# Reshaping a nanobody against a DNA repair methyltransferase

The target was a bacterial methylated-DNA--protein-cysteine methyltransferase, a protein that repairs DNA by transferring a methyl group from a damaged base to one of its own cysteines.

Target sequence: MFRSKKIQTPLGEMLAIKSEKGLCMLEFFDGKSTEKQLKEIENLGEILEKDDEILNRLETELNNYFKGNLKEFTIPLDLIGTDFQKKVWNELIKIPFGETRSYKDQSIAVGDLLAIRAVANANGKNKIAIVVPCHRVIGSDGSLTGYAGGKKRKQFLLELESKQLNLF

Starting nanobody: EVQLVESGGGLVQAGGSLRLFCAASGFDIDDYSMAWLRQAPGKRREWVALIYVIGETDYADSVKDRFTISRDNAKNTVSLQMNSLKPEDTAIYFCARIFIGKVTLWGQGTQVTVSS

This is the structural model for those sequences.
């Protein structure tokens, strides 16, 4: 049984969905993968838009994140995917607020340097935007491609997390 | 040629207002966060105002509610409206292009002098 909430953010409206175990989807309504990801969850069970304490706490944590006041989310997660995808997503979670990692370094962290393309594909299938920080993985040349919410959203998230502009 | 050119600086009495402009050429500001910074005599350069690529803004505490940063993507300009100016606002003001928390291009600066 899944519950959902619509959450307003500076980046636009987001759809949050939790299972009994935790948050399993957080995406922008106009995201490239959002419709497909929603259908995947609908195939697993009914989704009810209902008041939920974990989803309300998520809204509070997101508000604090966008104010720059929250560096770690405490929301329990239910990562729905293959074992390889979960391995990649768990390594994403380890990337601290304000830091970035290249796709190459992410593949090393996952333990499979030769699987860069598979790691990048798994990054792109992340259903839990922001909280599972796939925006913190960038190209070795600094490129911001591969974010389901779009380049400008990825850029904003990275700049928000930098807090200190490298001014000098 | 890629550059930022500030204008609108000058001498103004305390309590007055001034509007700075930053004209960008050789790139599209729609792709970047943009900022104003300032450097007072004998002090370190400090950030003043930031406008993110998505349009959200942020300000140093010392200028909050007095200064407003804005962008005009069609004219490729950034501006800084400065109200209720104080002698402490006297500085060279710089426009900057920001990418991923780093300044990637500086303007030459424009002097603002606030007299008592």
């Amino acid at each position: 049984m899944f519950r959902s909430k619509k959450i307003q953010t500076p980046l636009g409206e987001m759809l949050a969905i939790k299972s009994e175990k935790g948050l399993c989807m957080l995406e922008f309504f106009d995201g490239k993968s959002t419709e497909k990801q929603l259908k995947e969850i609908e195939n697993l069970g009914e989704i009810l838009e209902k008041d939920d304490e974990i989803l309300n706490r998520l809204e509070t944590e997101l508000n604090n994140y966008f104010k720059g006041n929250l560096k770690e989310f405490t929301i329990p997660l239910d990562l729905i995917g293959t074992d390889f995808q979960k391995k990649v997503w768990n390594e994403l979670i380890k990337i601290p607020f304000g830091e970035t990692r290249s796709y190459k370094d992410q593949s090393i962290a996952v333990g499979d340097l030769l699987a860069i393309r598979a790691v990048a594909n798994a990054n792109g299938k992340n259903k839990i935007a922001i909280v599972v920080p796939c925006h913190r993985v960038i190209g070795s040349d600094g490129s911001l491609t591969g974010y389901a919410g779009g380049k400008k959203r990825k850029q904003f998230l990275l700049e928000l997390e930098s807090k200190q502009l490298n001014l000098f | 040629e890629v550059q930022l050119v500030e204008s609108g600086g000058g001498l103004v009495q305390a309590g007055g207002s001034l509007r700075l402009f930053c004209a960008a050429s050789g790139f599209d500001i729609d792709d970047y966060s943009m900022a104003w910074l300032r450097q007072a005599p004998g002090k370190r350069r400090e950030w003043v105002a930031l406008i993110y690529v998505i349009g959200e803004t942020d300000y140093a505490d010392s200028v909050k509610d007095r200064f407003t940063i804005s962008r005009d993507n069609a004219k490729n300009t950034v501006s800084l409206q400065m109200n209720s100016l104080k002698p402490e606002d006297t500085a060279i003001y710089f426009c900057a292009r920001i990418f991923i928390g780093k300044v990637t291009l500086w303007g030459q600066g424009t002097q603002v002098t606030v007299s008592s």

Residues are numbered sequentially along each chain, not by an antibody scheme. The site centered on a helix near the target's C-terminus, bearing K152, Q155, F156, L158 and E159, flanked by loop residues P10, L11 and L144. The nanobody met it with all three complementarity-determining regions (CDRs).

Binding was never measured; every structure and effect described here was computed. Each trial was built on, and compared with, the best design so far, called the template.

## Trial 1: S33→L and V53→T

The swaps S33→L in CDR1 and V53→T in CDR2 were predicted to be unfavorable for binding. Serine had hydrogen-bonded to target E159, whereas leucine could only rest against it. T53 traded packing on target K152 for a hydrogen bond to its backbone. Elsewhere, binder G101 gained a backbone bond to E159 and binder D30 lost one to K152. Burying a carboxylate without its hydroxyl partner may have been costly, and the template was kept.

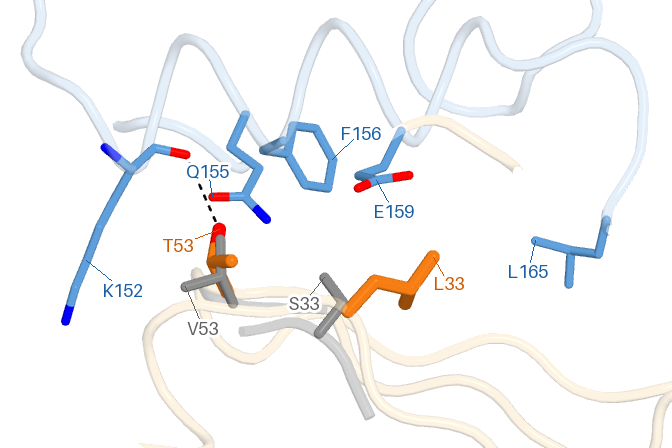
S33→L and V53→T near target K152, Q155 and E159, with old side chains gray, new ones orange and target residues blue. Here and below, any dashes link polar atoms that lie close in one sampled model; only those that persist from model to model count as bonds in the text.

## Trial 2: D31→W and G101→A

With D31→W in CDR1 and G101→A in CDR3, the modeled hold on the target loosened greatly. W31 kept the backbone hydrogen bond to target Q155 and added packing on K152 and F156. Position 101 only skimmed the target before and after, while binder E56 lost contact with target P10. These contacts did not explain so large a decline, and neither swap was retained.

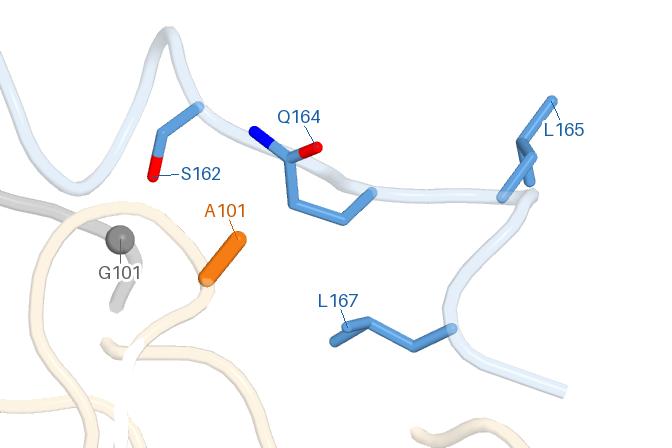
G101→A beside target S162, Q164, L165 and L167.

## Trial 3: Y52→L and E56→I

The predicted affinity conferred by Y52→L and E56→I, both in CDR2, trailed far behind the template's. The tyrosine had spanned target F156, E159 and L160, but leucine reached only F156. I56 merely grazed target P10 and F156, where glutamate had packed. Binder framework residue W47 gained contact with target F168, while D30 lost its backbone bond to K152. Removing the broad ring was a plausible cause, and the pair was dropped.

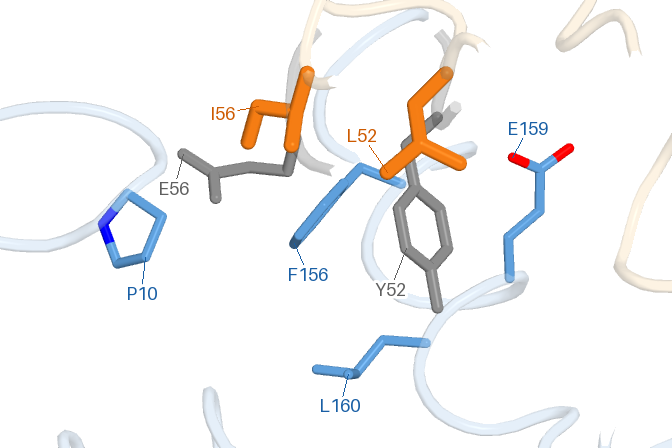
Y52→L and E56→I with target P10, F156, E159 and L160.

## Trial 4: S33→Y and V53→D

The computed verdict on S33→Y with V53→D was strongly detrimental. No reliable binding pose emerged, so the new contacts could not be read. Tyrosine may have been too bulky for the serine's place beside target E159, and aspartate may have been ill suited to valine's packing role against K152 and Q155. The template stood.

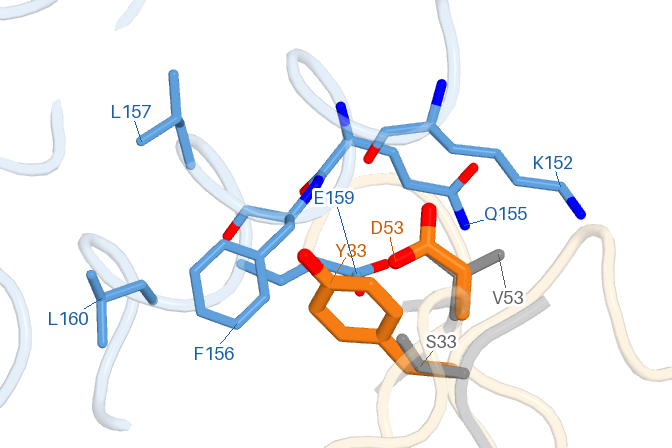
S33→Y and V53→D, laid onto the template's pose, near target K152, Q155, F156 and E159.

## Trial 5: Y52→R and I100→S

When Y52→R and the CDR3 swap I100→S were modeled, the complex was severely destabilized. Again the binder's placement was uncertain. The swaps removed both the ring lying across the target helix and the isoleucine packed on target L144, Q155 and L158, probably sacrificing too much nonpolar surface. Both were discarded.

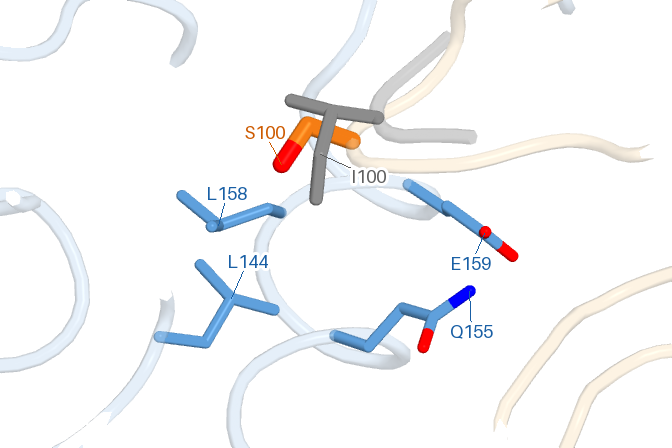
I100→S beside target L144, Q155, L158 and E159.

## Trial 6: D30→N and I100→T

With D30→N in CDR1 and I100→T, the binder was predicted to hold the target about as firmly as before. Neutral asparagine gave up the salt bridge to target K152 but kept the backbone hydrogen bond. Threonine lost packing on target Q155 and L158 while preserving the L144 contact and the backbone bond to E159. The lost contacts thus appeared dispensable in this setting, but the template remained.

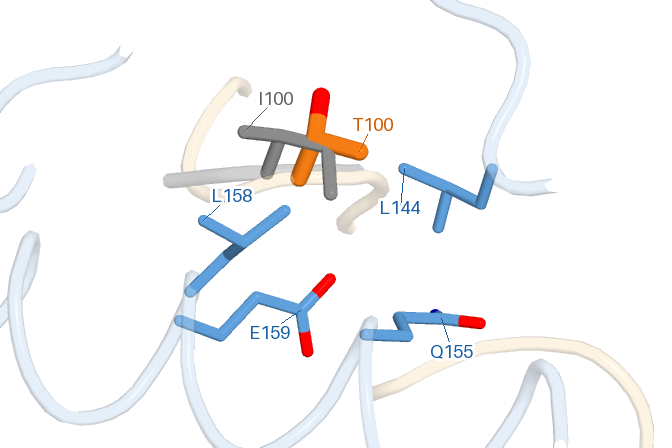
I100→T beside target L144, Q155, L158 and E159.

## Trial 7: D31→Q and Y52→R

D31→Q with Y52→R was predicted to be highly unfavorable for binding. The binder shifted, and R52 hydrogen-bonded to the backbone of target E159, L160 and S162 in place of the tyrosine's packing. Q31 packed on target K152, Q155 and F156 but lacked the backbone bond to Q155. Binder D28, Y32 and W47 found new contacts, while V53 lost its packing and D30 its backbone bond. The new polar bonds seemingly could not replace the original fit, so the template was kept.

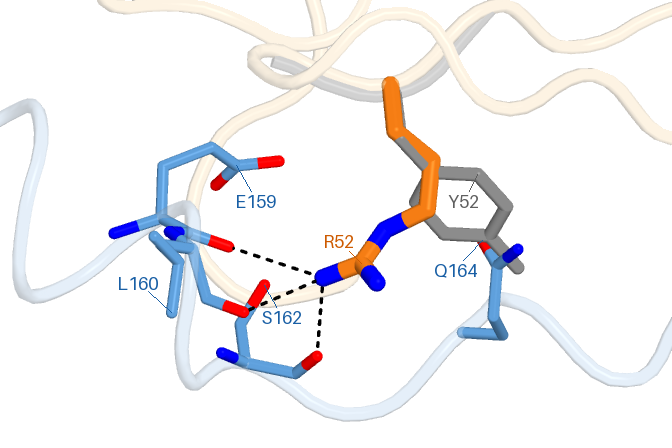
Y52→R near target E159, L160, S162 and Q164, with the old binder laid onto the new pose.

## Trial 8: L50→M and E56→F

With L50→M and E56→F in CDR2, the computed hold on the target loosened. L50 had made no stable contact, and methionine only brushed target E159. F56 packed on target F156 but lacked the glutamate's contact with P10, suggesting that a rigid ring fitted this spot poorly. Neither swap was carried forward.

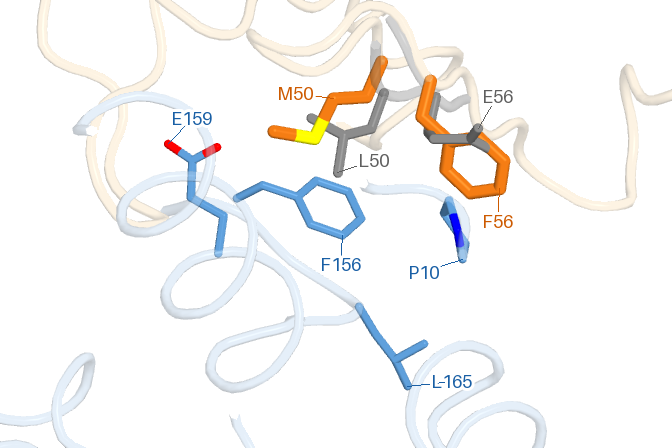
L50→M and E56→F with target P10, F156, E159 and L165.

## Trial 9: E56→I and D58→R

The predicted affinity conferred by E56→I and D58→R in CDR2 exceeded the template's. I56 packed on target P10 and F156, offering these nonpolar rings an uncharged neighbor. Whereas D58 had made no lasting contact, the longer arginine hydrogen-bonded to the backbone of target L165 and F168 and packed on F168. Binder W47 also came to rest on L165. Securing the target's C-terminal tail probably helped, although neither swap was tested alone. This design became the template.

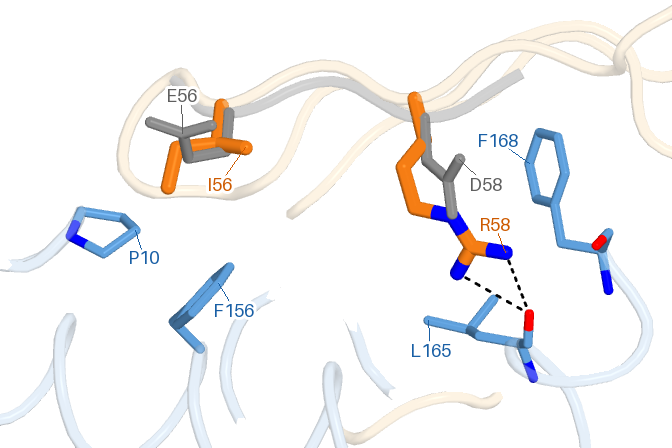
E56→I and D58→R with target P10, F156, L165 and F168.

## Trial 10: F99→W and I100→L

The CDR3 pair F99→W and I100→L was computed to be beneficial. Tryptophan packed on target L144 and Q155, as phenylalanine had. Leucine likewise preserved packing on target L144 and L158 and the backbone bond to E159. With the partners unchanged, a larger ring and differently branched neighbor may simply have filled the space better. Both swaps entered the template.

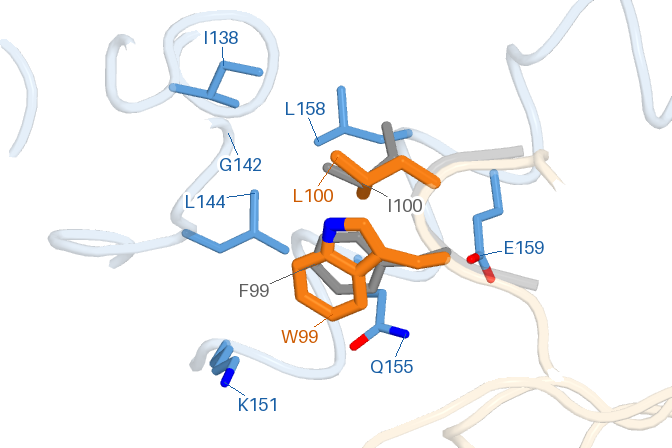
F99→W and I100→L with target L144, Q155, L158 and E159.

## Trial 11: R58→S and W99→A

When R58→S and W99→A were modeled, the complex was greatly destabilized. Serine lost the arginine's grip on target L165 and F168, and alanine abandoned L144 and Q155, only grazing E159. Binder L100 gained target G142 but lost L158. Both small side chains were apparently too short for their roles, and the template was unchanged.

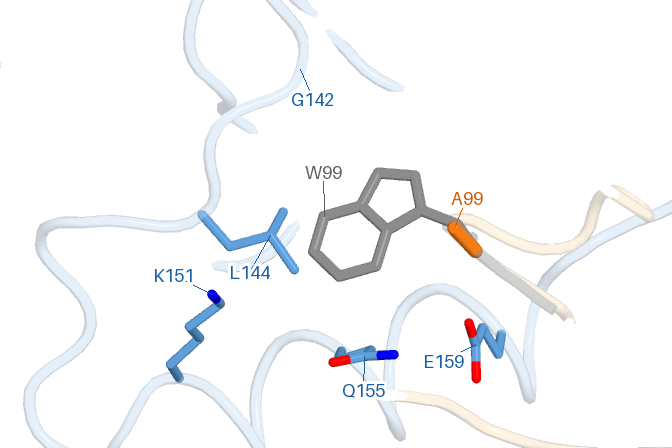
W99→A near target L144, Q155 and E159.

## Trial 12: R58→D and W99→F

With R58→D and W99→F, both returns to starting residues, the binder was predicted to hold the target less firmly. F99 still packed on target L144 and Q155. D58 formed a salt bridge to target K163, but the bonds to the tail disappeared, as did binder W47's packing on L165 and L50's on F168. The new ion pair seemed a poor exchange, and the reversions were rejected.

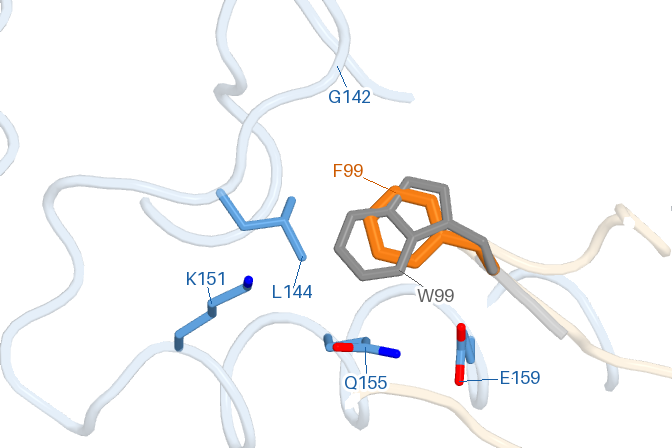
W99→F near target L144, K151 and Q155.

## Trial 13: R58→G and G101→H

R58→G with G101→H was predicted to be very unfavorable for binding. Glycine, lacking a side chain, lost the arginine's hydrogen bonds and only skimmed target L167 and F168. Histidine added packing on target S162. Binder W47 and L50 lost F168, although W47 picked up L167 and I98 reached L165. The tail had apparently rearranged without its anchor, and the template stood.

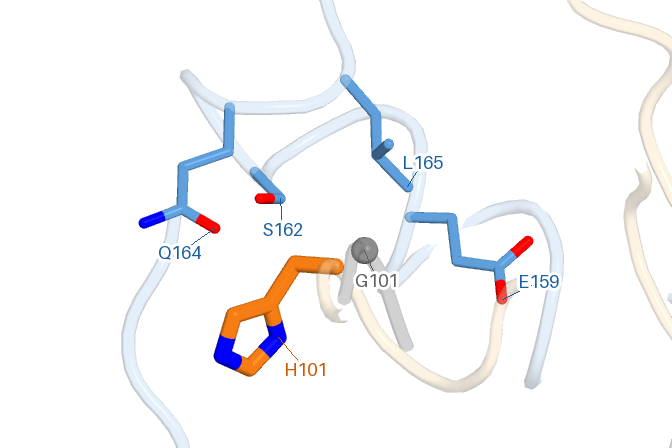
G101→H beside target E159, S162, Q164 and L165.

## Trial 14: D30→Y and Y32→E

With D30→Y and Y32→E in CDR1, the modeled hold loosened. Y30 kept the backbone bond to target K152, and binder D31 took over the salt bridge but lost its backbone bond to Q155. E32 lacked even the tyrosine's light contact with Q155, and binder R58 lost its bond to target F168. Since trial 6 had tolerated an uncharged residue 30, these other losses may have mattered more. The pair was dropped.

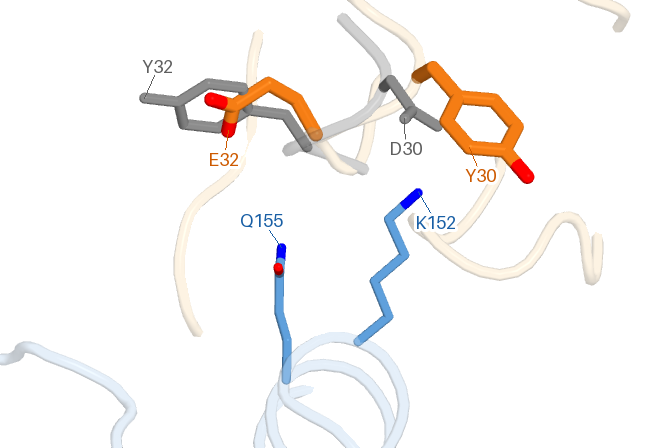
D30→Y and Y32→E near target K152 and Q155.

## Trial 15: I54→V and R58→K

The predicted affinity conferred by I54→V and R58→K in CDR2 surpassed the template's. The smaller valine still packed on target L11, K152 and F156. Lysine, also long and positively charged, reproduced the arginine's bonds to the backbone of target L165 and F168 and its packing on F168. The contacts therefore did not explain the gain. Both swaps were adopted.

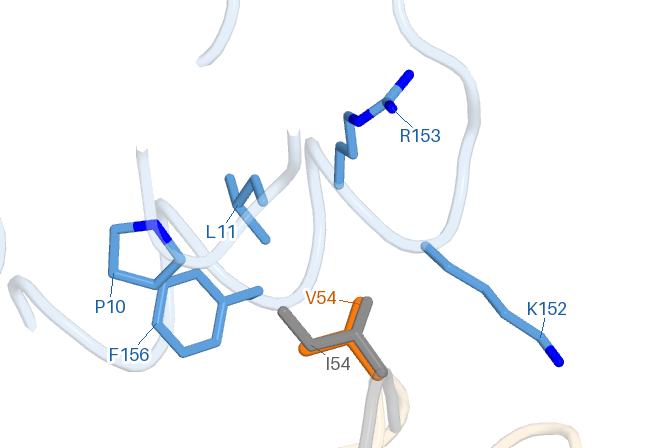
I54→V with target P10, L11, K152 and F156.

## What the target wants from a binder

The best design came from trial 15 and differed from the start by I54→V, E56→I, D58→K, F99→W and I100→L. Its interface was modeled with confidence, and its predicted binding was far better than the starting nanobody's.

Final sequence: EVQLVESGGGLVQAGGSLRLFCAASGFDIDDYSMAWLRQAPGKRREWVALIYVVGITKYADSVKDRFTISRDNAKNTVSLQMNSLKPEDTAIYFCARIWLGKVTLWGQGTQVTVSS

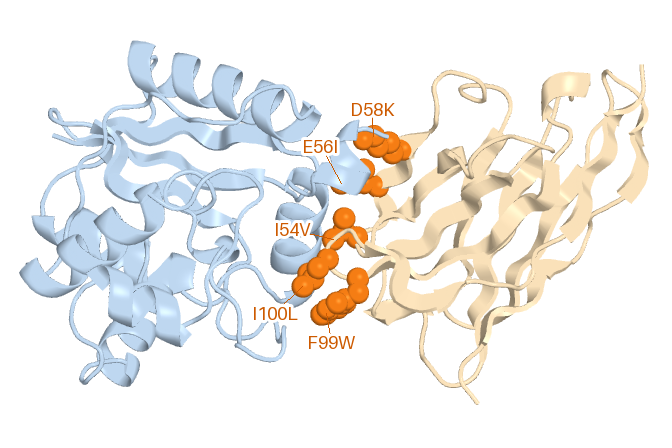
The final complex, with the target pale blue, the binder pale orange and side chains differing from the start as orange spheres.

Although paired swaps left individual contributions uncertain, the predictions favored nonpolar packing secured by hydrogen bonds. In CDR2, Y52 lay across target F156 and E159, while compact aliphatic residues at 53, 54 and 56 covered the surface from Q155 and K152 to F156, L11 and P10. A long, positive side chain at 58 bonded to the target's tail, with binder W47 and L50 packing alongside. In CDR3, the favored pair was a large aromatic at 99 and leucine at 100, against target L144, Q155 and L158. In CDR1, a small hydroxyl at 33 met target E159, and the backbone at 30 and 31 bonded to K152 and Q155.

The predictions disfavored designs that replaced Y52, enlarged S33 or G101, made 53 polar, put a ring at 56, shortened 58 or reduced 99 to alanine. New contacts alone did not ensure better predicted binding, particularly when established ones were lost.